# Antibody mutations against Neorickettsia AcpXL

The target is the acyl carrier protein AcpXL from Neorickettsia, or possibly one domain of it. The site is mostly helical and mixes hydrophobic side chains with many acidic ones.

Target sequence: MGATQEKLRKIVLEHTVKVSVMGALNLSDEKYDEIKLETDLSSELGIDSLDAAEIIMRVEEDHDLEEIPEDYARKANTVKHIYDYLLEHCTKPLDKLVDFTKKDVLFNKFLASVAVSFNCELANLEAVSSMSDLVSVLISASAK

Starting antibody Fv: VH: QVQLVQSGGGLVKPGGSLRLSCAASGFTFSKSRMSWIRQAPGKGLEWVSDINSDGSTTEYADFVKGRLTISRDNVKNSMYLHMNSLRVEDTAVYYCARNGIFDEVWGQGTLVTVSA VL: EIVMTQSPGTLSLSPGETATLSCRASQMIRKALLAWYQQRRGQAPRLLIYGARFRATDTPDRFRGSGSGTDFILTISRLEPEDFAVYYCQYYSSSTKTFGQGTKLEIK

Folding the sequences together gives this model.
Amino acid sequence: MGATQEKLRKIVLEHTVKVSVMGALNLSDEKYDEIKLETDLSSELGIDSLDAAEIIMRVEEDHDLEEIPEDYARKANTVKHIYDYLLEHCTKPLDKLVDFTKKDVLFNKFLASVAVSFNCELANLEAVSSMSDLVSVLISASAK
Amino acid sequence: QVQLVQSGGGLVKPGGSLRLSCAASGFTFSKSRMSWIRQAPGKGLEWVSDINSDGSTTEYADFVKGRLTISRDNVKNSMYLHMNSLRVEDTAVYYCARNGIFDEVWGQGTLVTVSA
Amino acid sequence: EIVMTQSPGTLSLSPGETATLSCRASQMIRKALLAWYQQRRGQAPRLLIYGARFRATDTPDRFRGSGSGTDFILTISRLEPEDFAVYYCQYYSSSTKTFGQGTKLEIK
Repeated sequence: MGATQEKLRKIVLEHTVKVSVMGALNLSDEKYDEIKLETDLSSELGIDSLDAAEIIMRVEEDHDLEEIPEDYARKANTVKHIYDYLLEHCTKPLDKLVDFTKKDVLFNKFLASVAVSFNCELANLEAVSSMSDLVSVLISASAK
Repeated sequence: QVQLVQSGGGLVKPGGSLRLSCAASGFTFSKSRMSWIRQAPGKGLEWVSDINSDGSTTEYADFVKGRLTISRDNVKNSMYLHMNSLRVEDTAVYYCARNGIFDEVWGQGTLVTVSA
Repeated sequence: EIVMTQSPGTLSLSPGETATLSCRASQMIRKALLAWYQQRRGQAPRLLIYGARFRATDTPDRFRGSGSGTDFILTISRLEPEDFAVYYCQYYSSSTKTFGQGTKLEIK
């Protein structure tokens, strides 16, 4: 995996973990920017044990994971703890993690995150139709 | 110390009324979903009612509809079950319970006996 | 309305043995909404397992939950004297909660 793809993988997984948490908690799309890797699930999102189980199971489903070990899940107090698990264990291809046919609010948030991270203009990303197209655009932008 | 302390039970005739109380301490009551569960003598557990953290949403089992009312006072850290038109089959130990992250807690139970 | 049916009604075993308790939902449920409770004689119930497989605080590691869809299992390995109690499964939703009728685990 090249340097651009590795950087993009981190952004994709940061995006997908936020989407999984929001889905489990039925949060509206406007909450996306309020959720950070540092976000404490209990003190900031007010989750109970049922919510915690739903988050873990939603993350497993969305990322095609085997069951997350109980000892890890019990210690996962922040979004970052779940994200770090995904970095280590998620093998789902990037093109399966982001659906380029759905140009909804959350997809646009993803593209904005990519644009900020690669220091490029969002307008240059809005026409891409696949993960491979996105990688190609980002490689070209980095060469300049 | 996380704790739920119950009061208000007793013996009542059919058609009578009681108010059960559940006082919370040791946790943030105003952020907790609360439940009433009952258990008739020698029988299993039966869910009665739920109330969300601010009291805006309440739910009831079908057998209870119209006779029991759940409420909470987040200033006093207390939850209540207002019981009206009681029947002999309402005889049970009534438990209050909190749903919480990693810690669920139950009160000690309050016996309600409905008999002629 | 979802009905939770537990089997067996009574299970007679000796300390050191392994107990297997079953809970069946009348229709498919999300396993996140499945819990197990223990009630010892004369005591309030306590949460053992939530989300079908996660141990609650202070639940010993000999307790294991599993299952999905309509069929859920509580396994208790290396039974201790304090494990002889009644066990309930519970389905939890935003609008209703339903307990199974219970399985009594008694000493042989």

All structures and binding effects here are computed, not measured, and may be mistaken. Antibody residues are labelled HC (heavy chain) or LC (light chain) and numbered sequentially along each chain; unlabelled residues are the target's. Each step is compared with the parent sequence, the best design so far, and its mutations carry forward only where stated.

## Step 1: HC G to N at position 100, LC G to I at position 51

HC G100 hydrogen-bonds to S49 through its backbone, and LC G51 grazes A53 and M57. The pair is computed to be strongly unfavorable. No reliable binding mode emerges, perhaps because one or both positions lack room for a side chain.

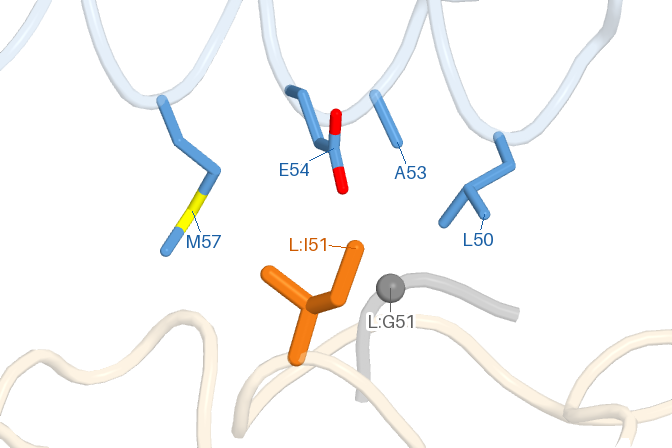
LC G to I at position 51 (old residue gray, new orange), with target L50, A53, E54 and M57 in blue. These views use one predicted model apiece and draw its polar contacts as dashes; a bond that most other predictions lack is treated as absent in the text.

## Step 2: LC Y to F at position 50, R to M at position 53

LC Y50 rests against S49 and A53. LC R53 forms salt bridges with E60 and E67 and hydrogen-bonds to the I68 backbone. The variant greatly underperforms in silico, and its placement is uncertain. Methionine cannot replace arginine's polar bonds, though losing the tyrosine hydroxyl may also matter.

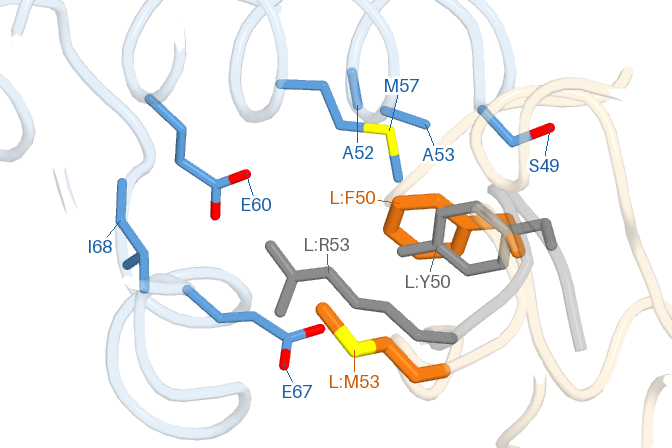
LC Y to F at position 50 and R to M at position 53, with S49, A53, E60 and E67.

## Step 3: LC A to E at position 32, Y to G at position 50

LC A32 sits against A53 and E54, and LC Y50 against S49 and A53. The computed effect is very unfavorable, leaving no dependable structure. Glutamate may repel E54, while glycine gives up the ring's packing.

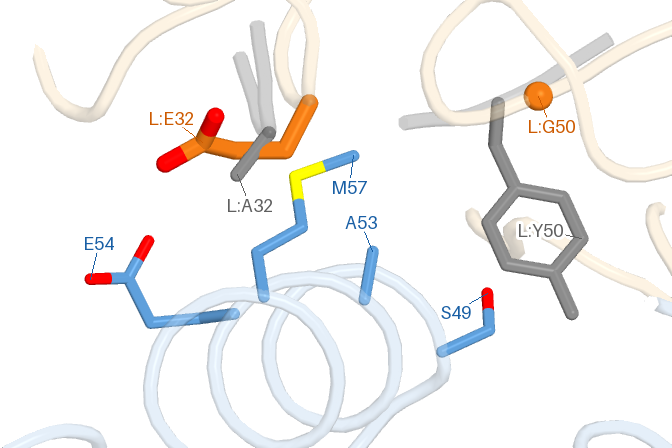
LC A to E at position 32 and Y to G at position 50, with S49, A53 and E54.

## Step 4: HC G to V at position 100, LC R to P at position 53

HC G100 bonds to S49, while LC R53 engages E60, E67 and I68. In silico, this pair underperforms by a wide margin. Its contacts are unresolved, but valine may crowd CDR-H3, and proline removes a charge and could distort CDR-L2.

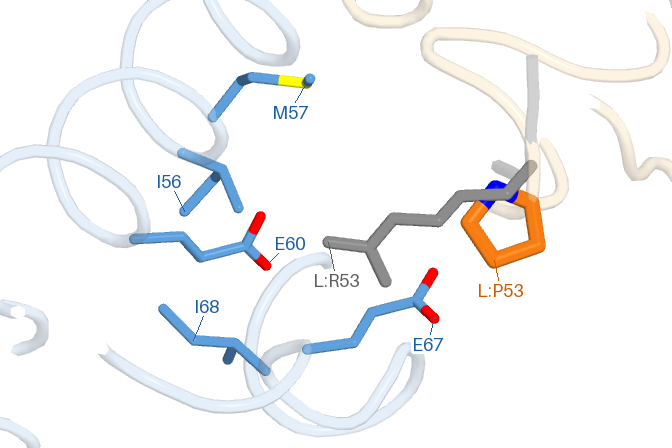
LC R to P at position 53, with E60, E67 and I68.

## Step 5: LC A to R at position 32

The small LC A32 lies against A53 and E54. Arginine is computed to be unfavorable, with no trustworthy complex. Its charge should suit E54, so bulk is the likelier problem.

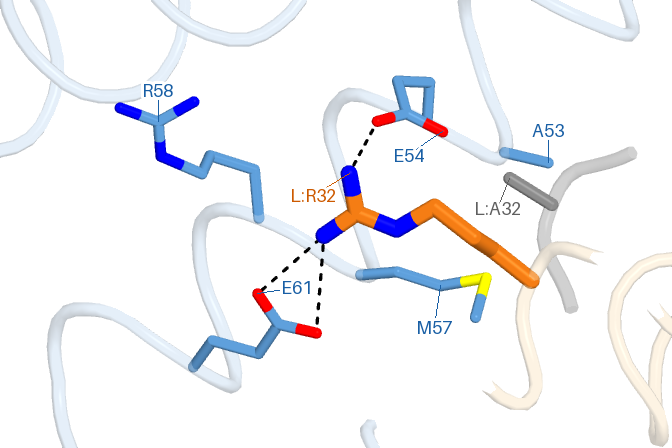
LC A to R at position 32, with A53, E54, M57, R58 and E61.

## Step 6: LC Y to W at position 92

LC Y92, in CDR-L3, leans on L50. Predicted binding is essentially unchanged. Tryptophan keeps that contact, suggesting either ring serves. Elsewhere, LC F54 gains M57 and HC I101 loses I47.

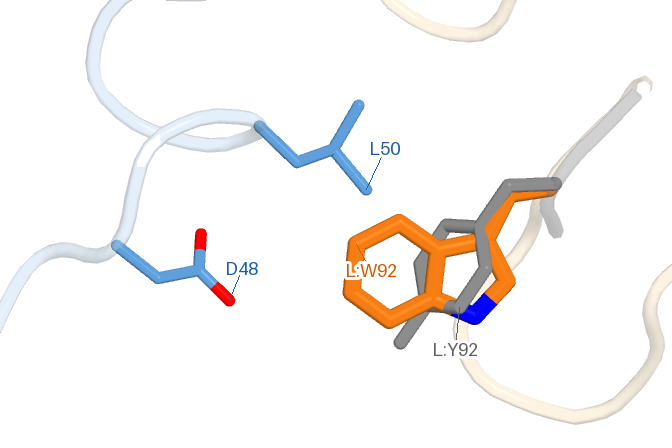
LC Y to W at position 92, with D48 and L50.

## Step 7: LC R to K at position 53

LC R53 links E60, E67 and the I68 backbone. Lysine underperforms in silico and cannot be placed reliably. Charge alone seems insufficient: arginine's broad guanidinium group probably reaches these partners together in a way lysine cannot.

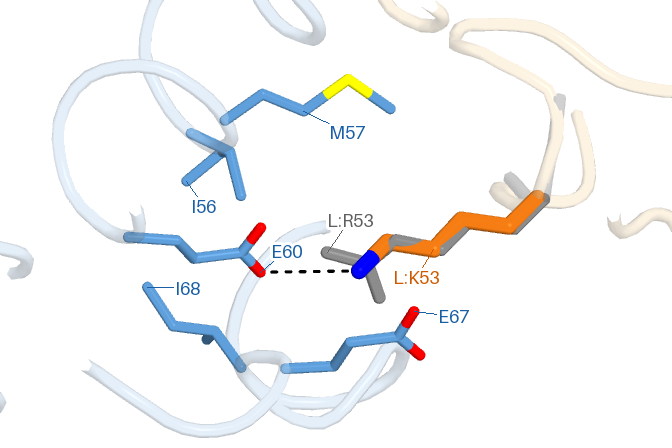
LC R to K at position 53, with E60, E67 and I68.

## Step 8: HC I to F at position 101, F to N at position 102

In CDR-H3, HC I101 contacts S42, I47 and D48, while HC F102 only brushes R74. The pair outperforms the parent sequence in silico, and both mutations carry forward.

HC F101 settles against I47 and A52, and HC N102 lightly touches R74 and N77. HC N99 gains packing with D48, while LC Y50 loses A53. The new ring may suit the hydrophobic patch, but neither mutation is tested alone.

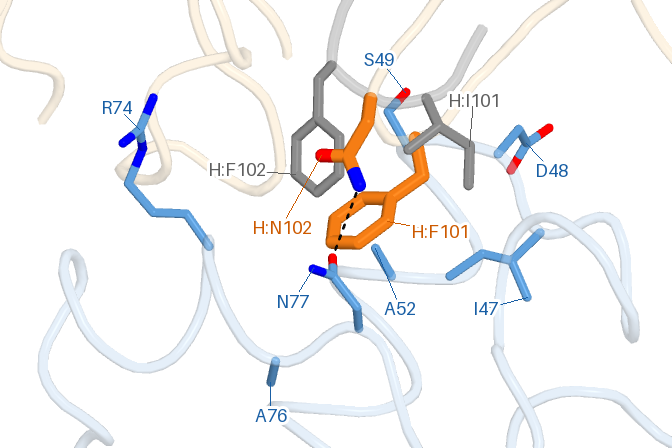
HC I to F at position 101 and F to N at position 102, with I47, A52, R74 and N77.

## Step 9: HC F to R at position 101, LC R to H at position 30

HC F101 covers I47 and A52, and LC R30 pairs with E54. The computed effect is neutral. HC R101 keeps I47 and hydrogen-bonds to the A73 and A76 backbones, while LC H30 trades the salt bridge for contact with M57. Gains and losses may cancel.

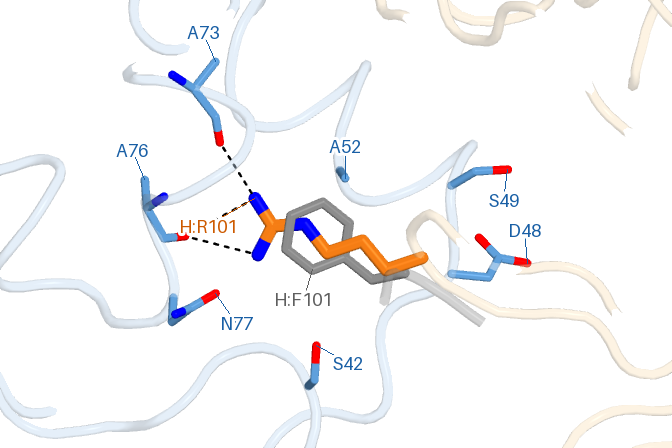
HC F to R at position 101, with A52, A73 and A76.

## Step 10: HC N to L at position 99, LC L to F at position 33

HC N99 contacts D48, and LC L33 skims L50 and E54. The variant roughly matches the parent sequence in silico. Neither new side chain makes much contact. HC F101 exchanges I47 for S49 and LC R30 gains E61, possibly offsetting the contacts lost between LC A32 and M57 and between LC A56 and R74.

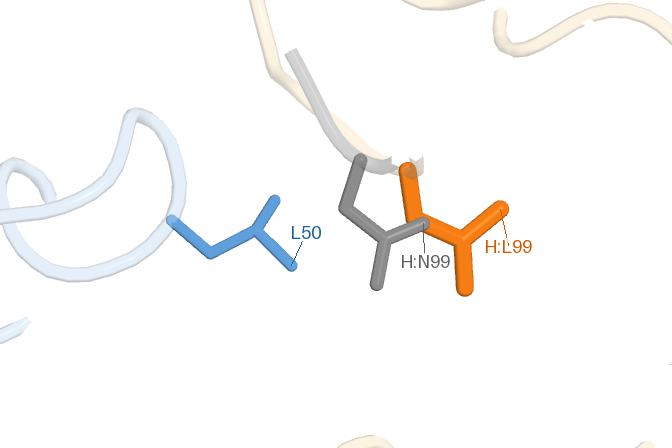
HC N to L at position 99, with L50 and the old binder overlaid on the new pose.

## Step 11: LC R to F at position 53, F to Y at position 54

LC R53 holds E60, E67 and I68, while LC F54 nestles among A53, I56, E70 and A73. Together the mutations are computed to be highly unfavorable, with no credible docking. Lost salt bridges are a likely cause, and the added hydroxyl may also fit poorly.

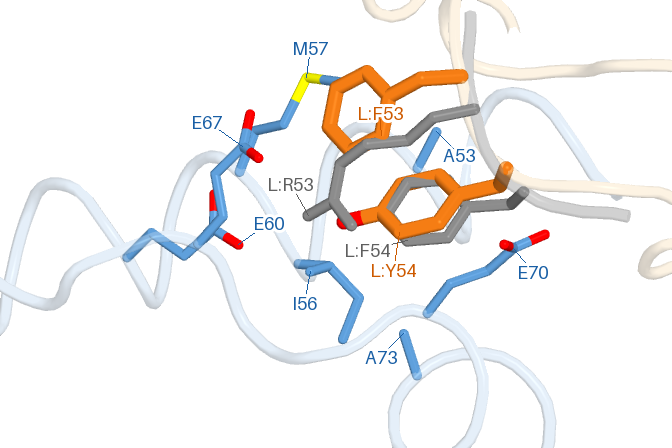
LC R to F at position 53 and F to Y at position 54, with I56, E60, E67 and A73.

## Step 12: LC R to D at position 55, Y to L at position 92

LC R55 lies against E70 and R74 and bonds to both through its backbone. Its charge pairs with E70 but sits close to the positive R74. LC Y92 contacts L50. The variant underperforms severely in silico, and its interface is undefined. Aspartate plausibly repels E70, although leucine's share is unknown.

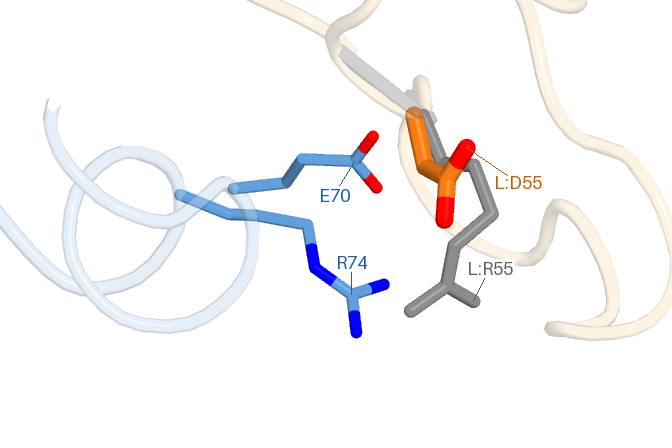
LC R to D at position 55, with E70 and R74.

## Step 13: HC K to S at position 31

HC K31, in CDR-H1, grazes S43, E44 and G46. Serine makes little computed difference. It has no lasting target contact, while the HC N102 backbone gains a hydrogen bond to S49. The lysine appears dispensable.

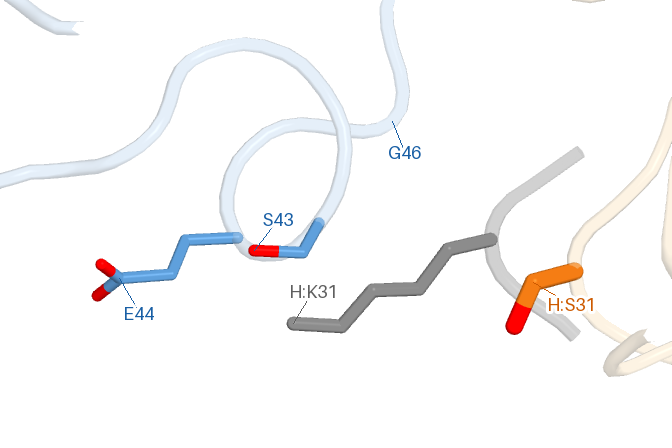
HC K to S at position 31, with S43, E44 and G46.

## Step 14: LC F to K at position 54

LC F54 fits among A53, I56, E70 and A73. Lysine is computed to be strongly unfavorable and yields no convincing complex. Despite the nearby acids, this patch probably needs a nonpolar ring.

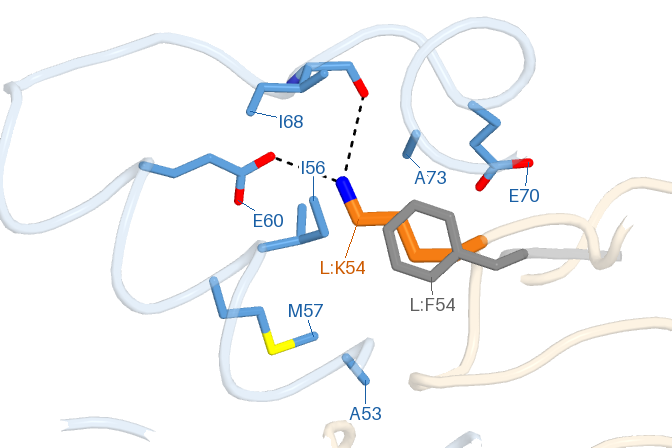
LC F to K at position 54, with A53, I56, E70 and A73.

## Step 15: HC E to N at position 104, LC Y to V at position 92

HC E104 has no persistent target contact, and LC Y92 rests on L50. Predicted binding stays about level. HC N104 remains unengaged, LC V92 scarcely reaches L50, and LC A56 loses its bond to R74. This apparent tolerance at LC position 92 points to the aspartate as the main liability in step 12.

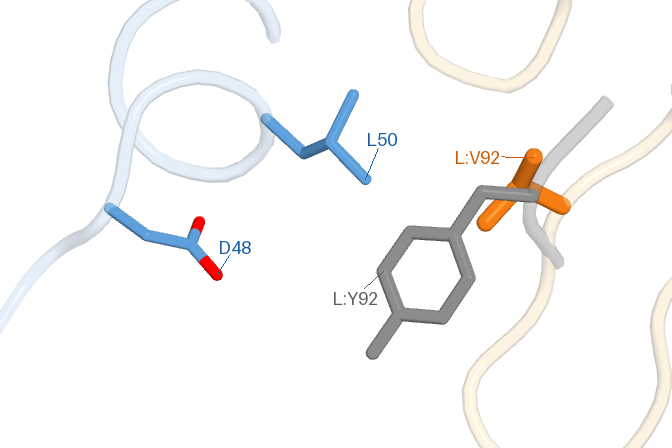
LC Y to V at position 92, with D48 and L50.

## Step 16: HC K to L at position 31, N to H at position 99

HC K31 brushes S43, E44 and G46, while HC N99 contacts D48. The combination is computed to be favorable and joins the parent sequence.

HC L31 only skims S42, S43 and G46, and HC H99 retains D48. HC F101 gains a backbone-to-backbone hydrogen bond with S49, so CDR-H3 may be better seated. The mutations' separate contributions are unknown.

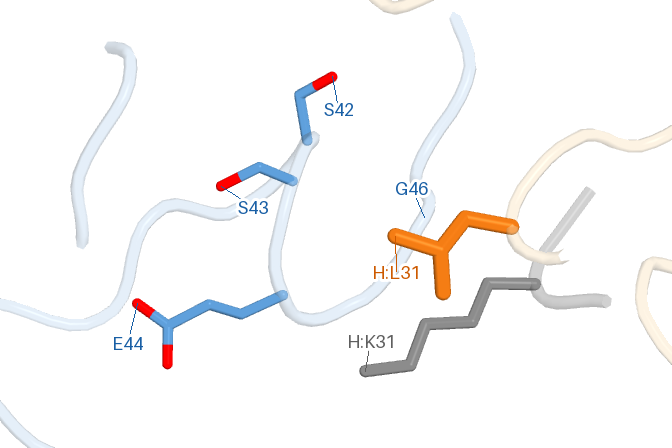
HC K to L at position 31, with S42, S43, E44 and G46.

## Step 17: LC L to K at position 33

LC L33, in CDR-L1, makes only faint contact with E54. Lysine outperforms it in silico and is kept.

LC K33 forms a salt bridge with E54, and LC R30 gains one with E61. These charge pairs probably outweigh the hydrogen bonds to R74 lost by HC N102 and LC A56.

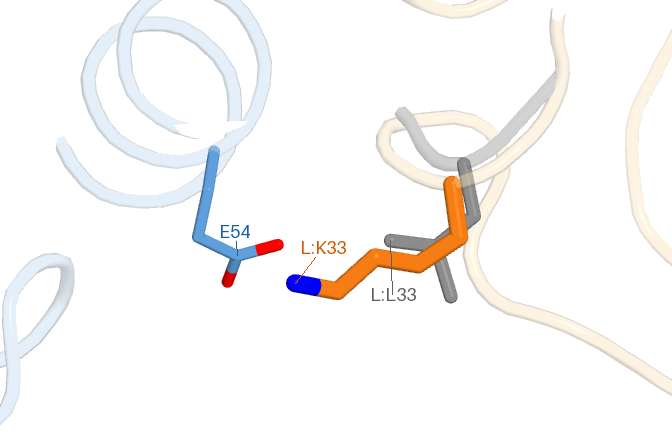
LC L to K at position 33, with E54.

## The resulting design

The best design combines steps 8, 16 and 17, carrying HC L31, HC H99, HC F101, HC N102 and LC K33. It far outperforms the start in silico, with a confidently modelled interface.

Final sequence: VH: QVQLVQSGGGLVKPGGSLRLSCAASGFTFSLSRMSWIRQAPGKGLEWVSDINSDGSTTEYADFVKGRLTISRDNVKNSMYLHMNSLRVEDTAVYYCARHGFNDEVWGQGTLVTVSA VL: EIVMTQSPGTLSLSPGETATLSCRASQMIRKAKLAWYQQRRGQAPRLLIYGARFRATDTPDRFRGSGSGTDFILTISRLEPEDFAVYYCQYYSSSTKTFGQGTKLEIK

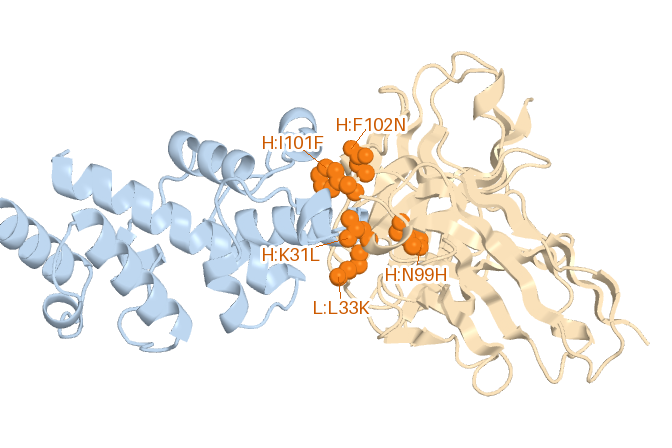
The final complex, with the target pale blue, the binder pale orange and side chains that differ from the start as orange spheres.

## What this target wants from a binder

The predictions favor positive charges around a nonpolar center. CDR-L2 appears to anchor the interface, with arginine specifically at LC position 53 for E60 and E67, phenylalanine at LC position 54 for A53, I56 and A73, and probably arginine at LC position 55 for E70. In CDR-L1, LC R30, LC K31 and LC K33 meet the acidic E54, E61 and E67, while LC A32 is best left small.

On the heavy chain, the favored arrangement places HC R33 and HC H99 at D48, HC F101 against I47 and A52, and the CDR-H3 backbone along S49. HC position 31 and LC position 92 tolerate variety.

The predictions argue against replacing LC R53, putting a charge at LC position 54 or adding a large charged residue at LC position 32. Replacing HC G100, LC Y50, LC G51 or LC R55 also looks risky, though that evidence comes only from paired mutations.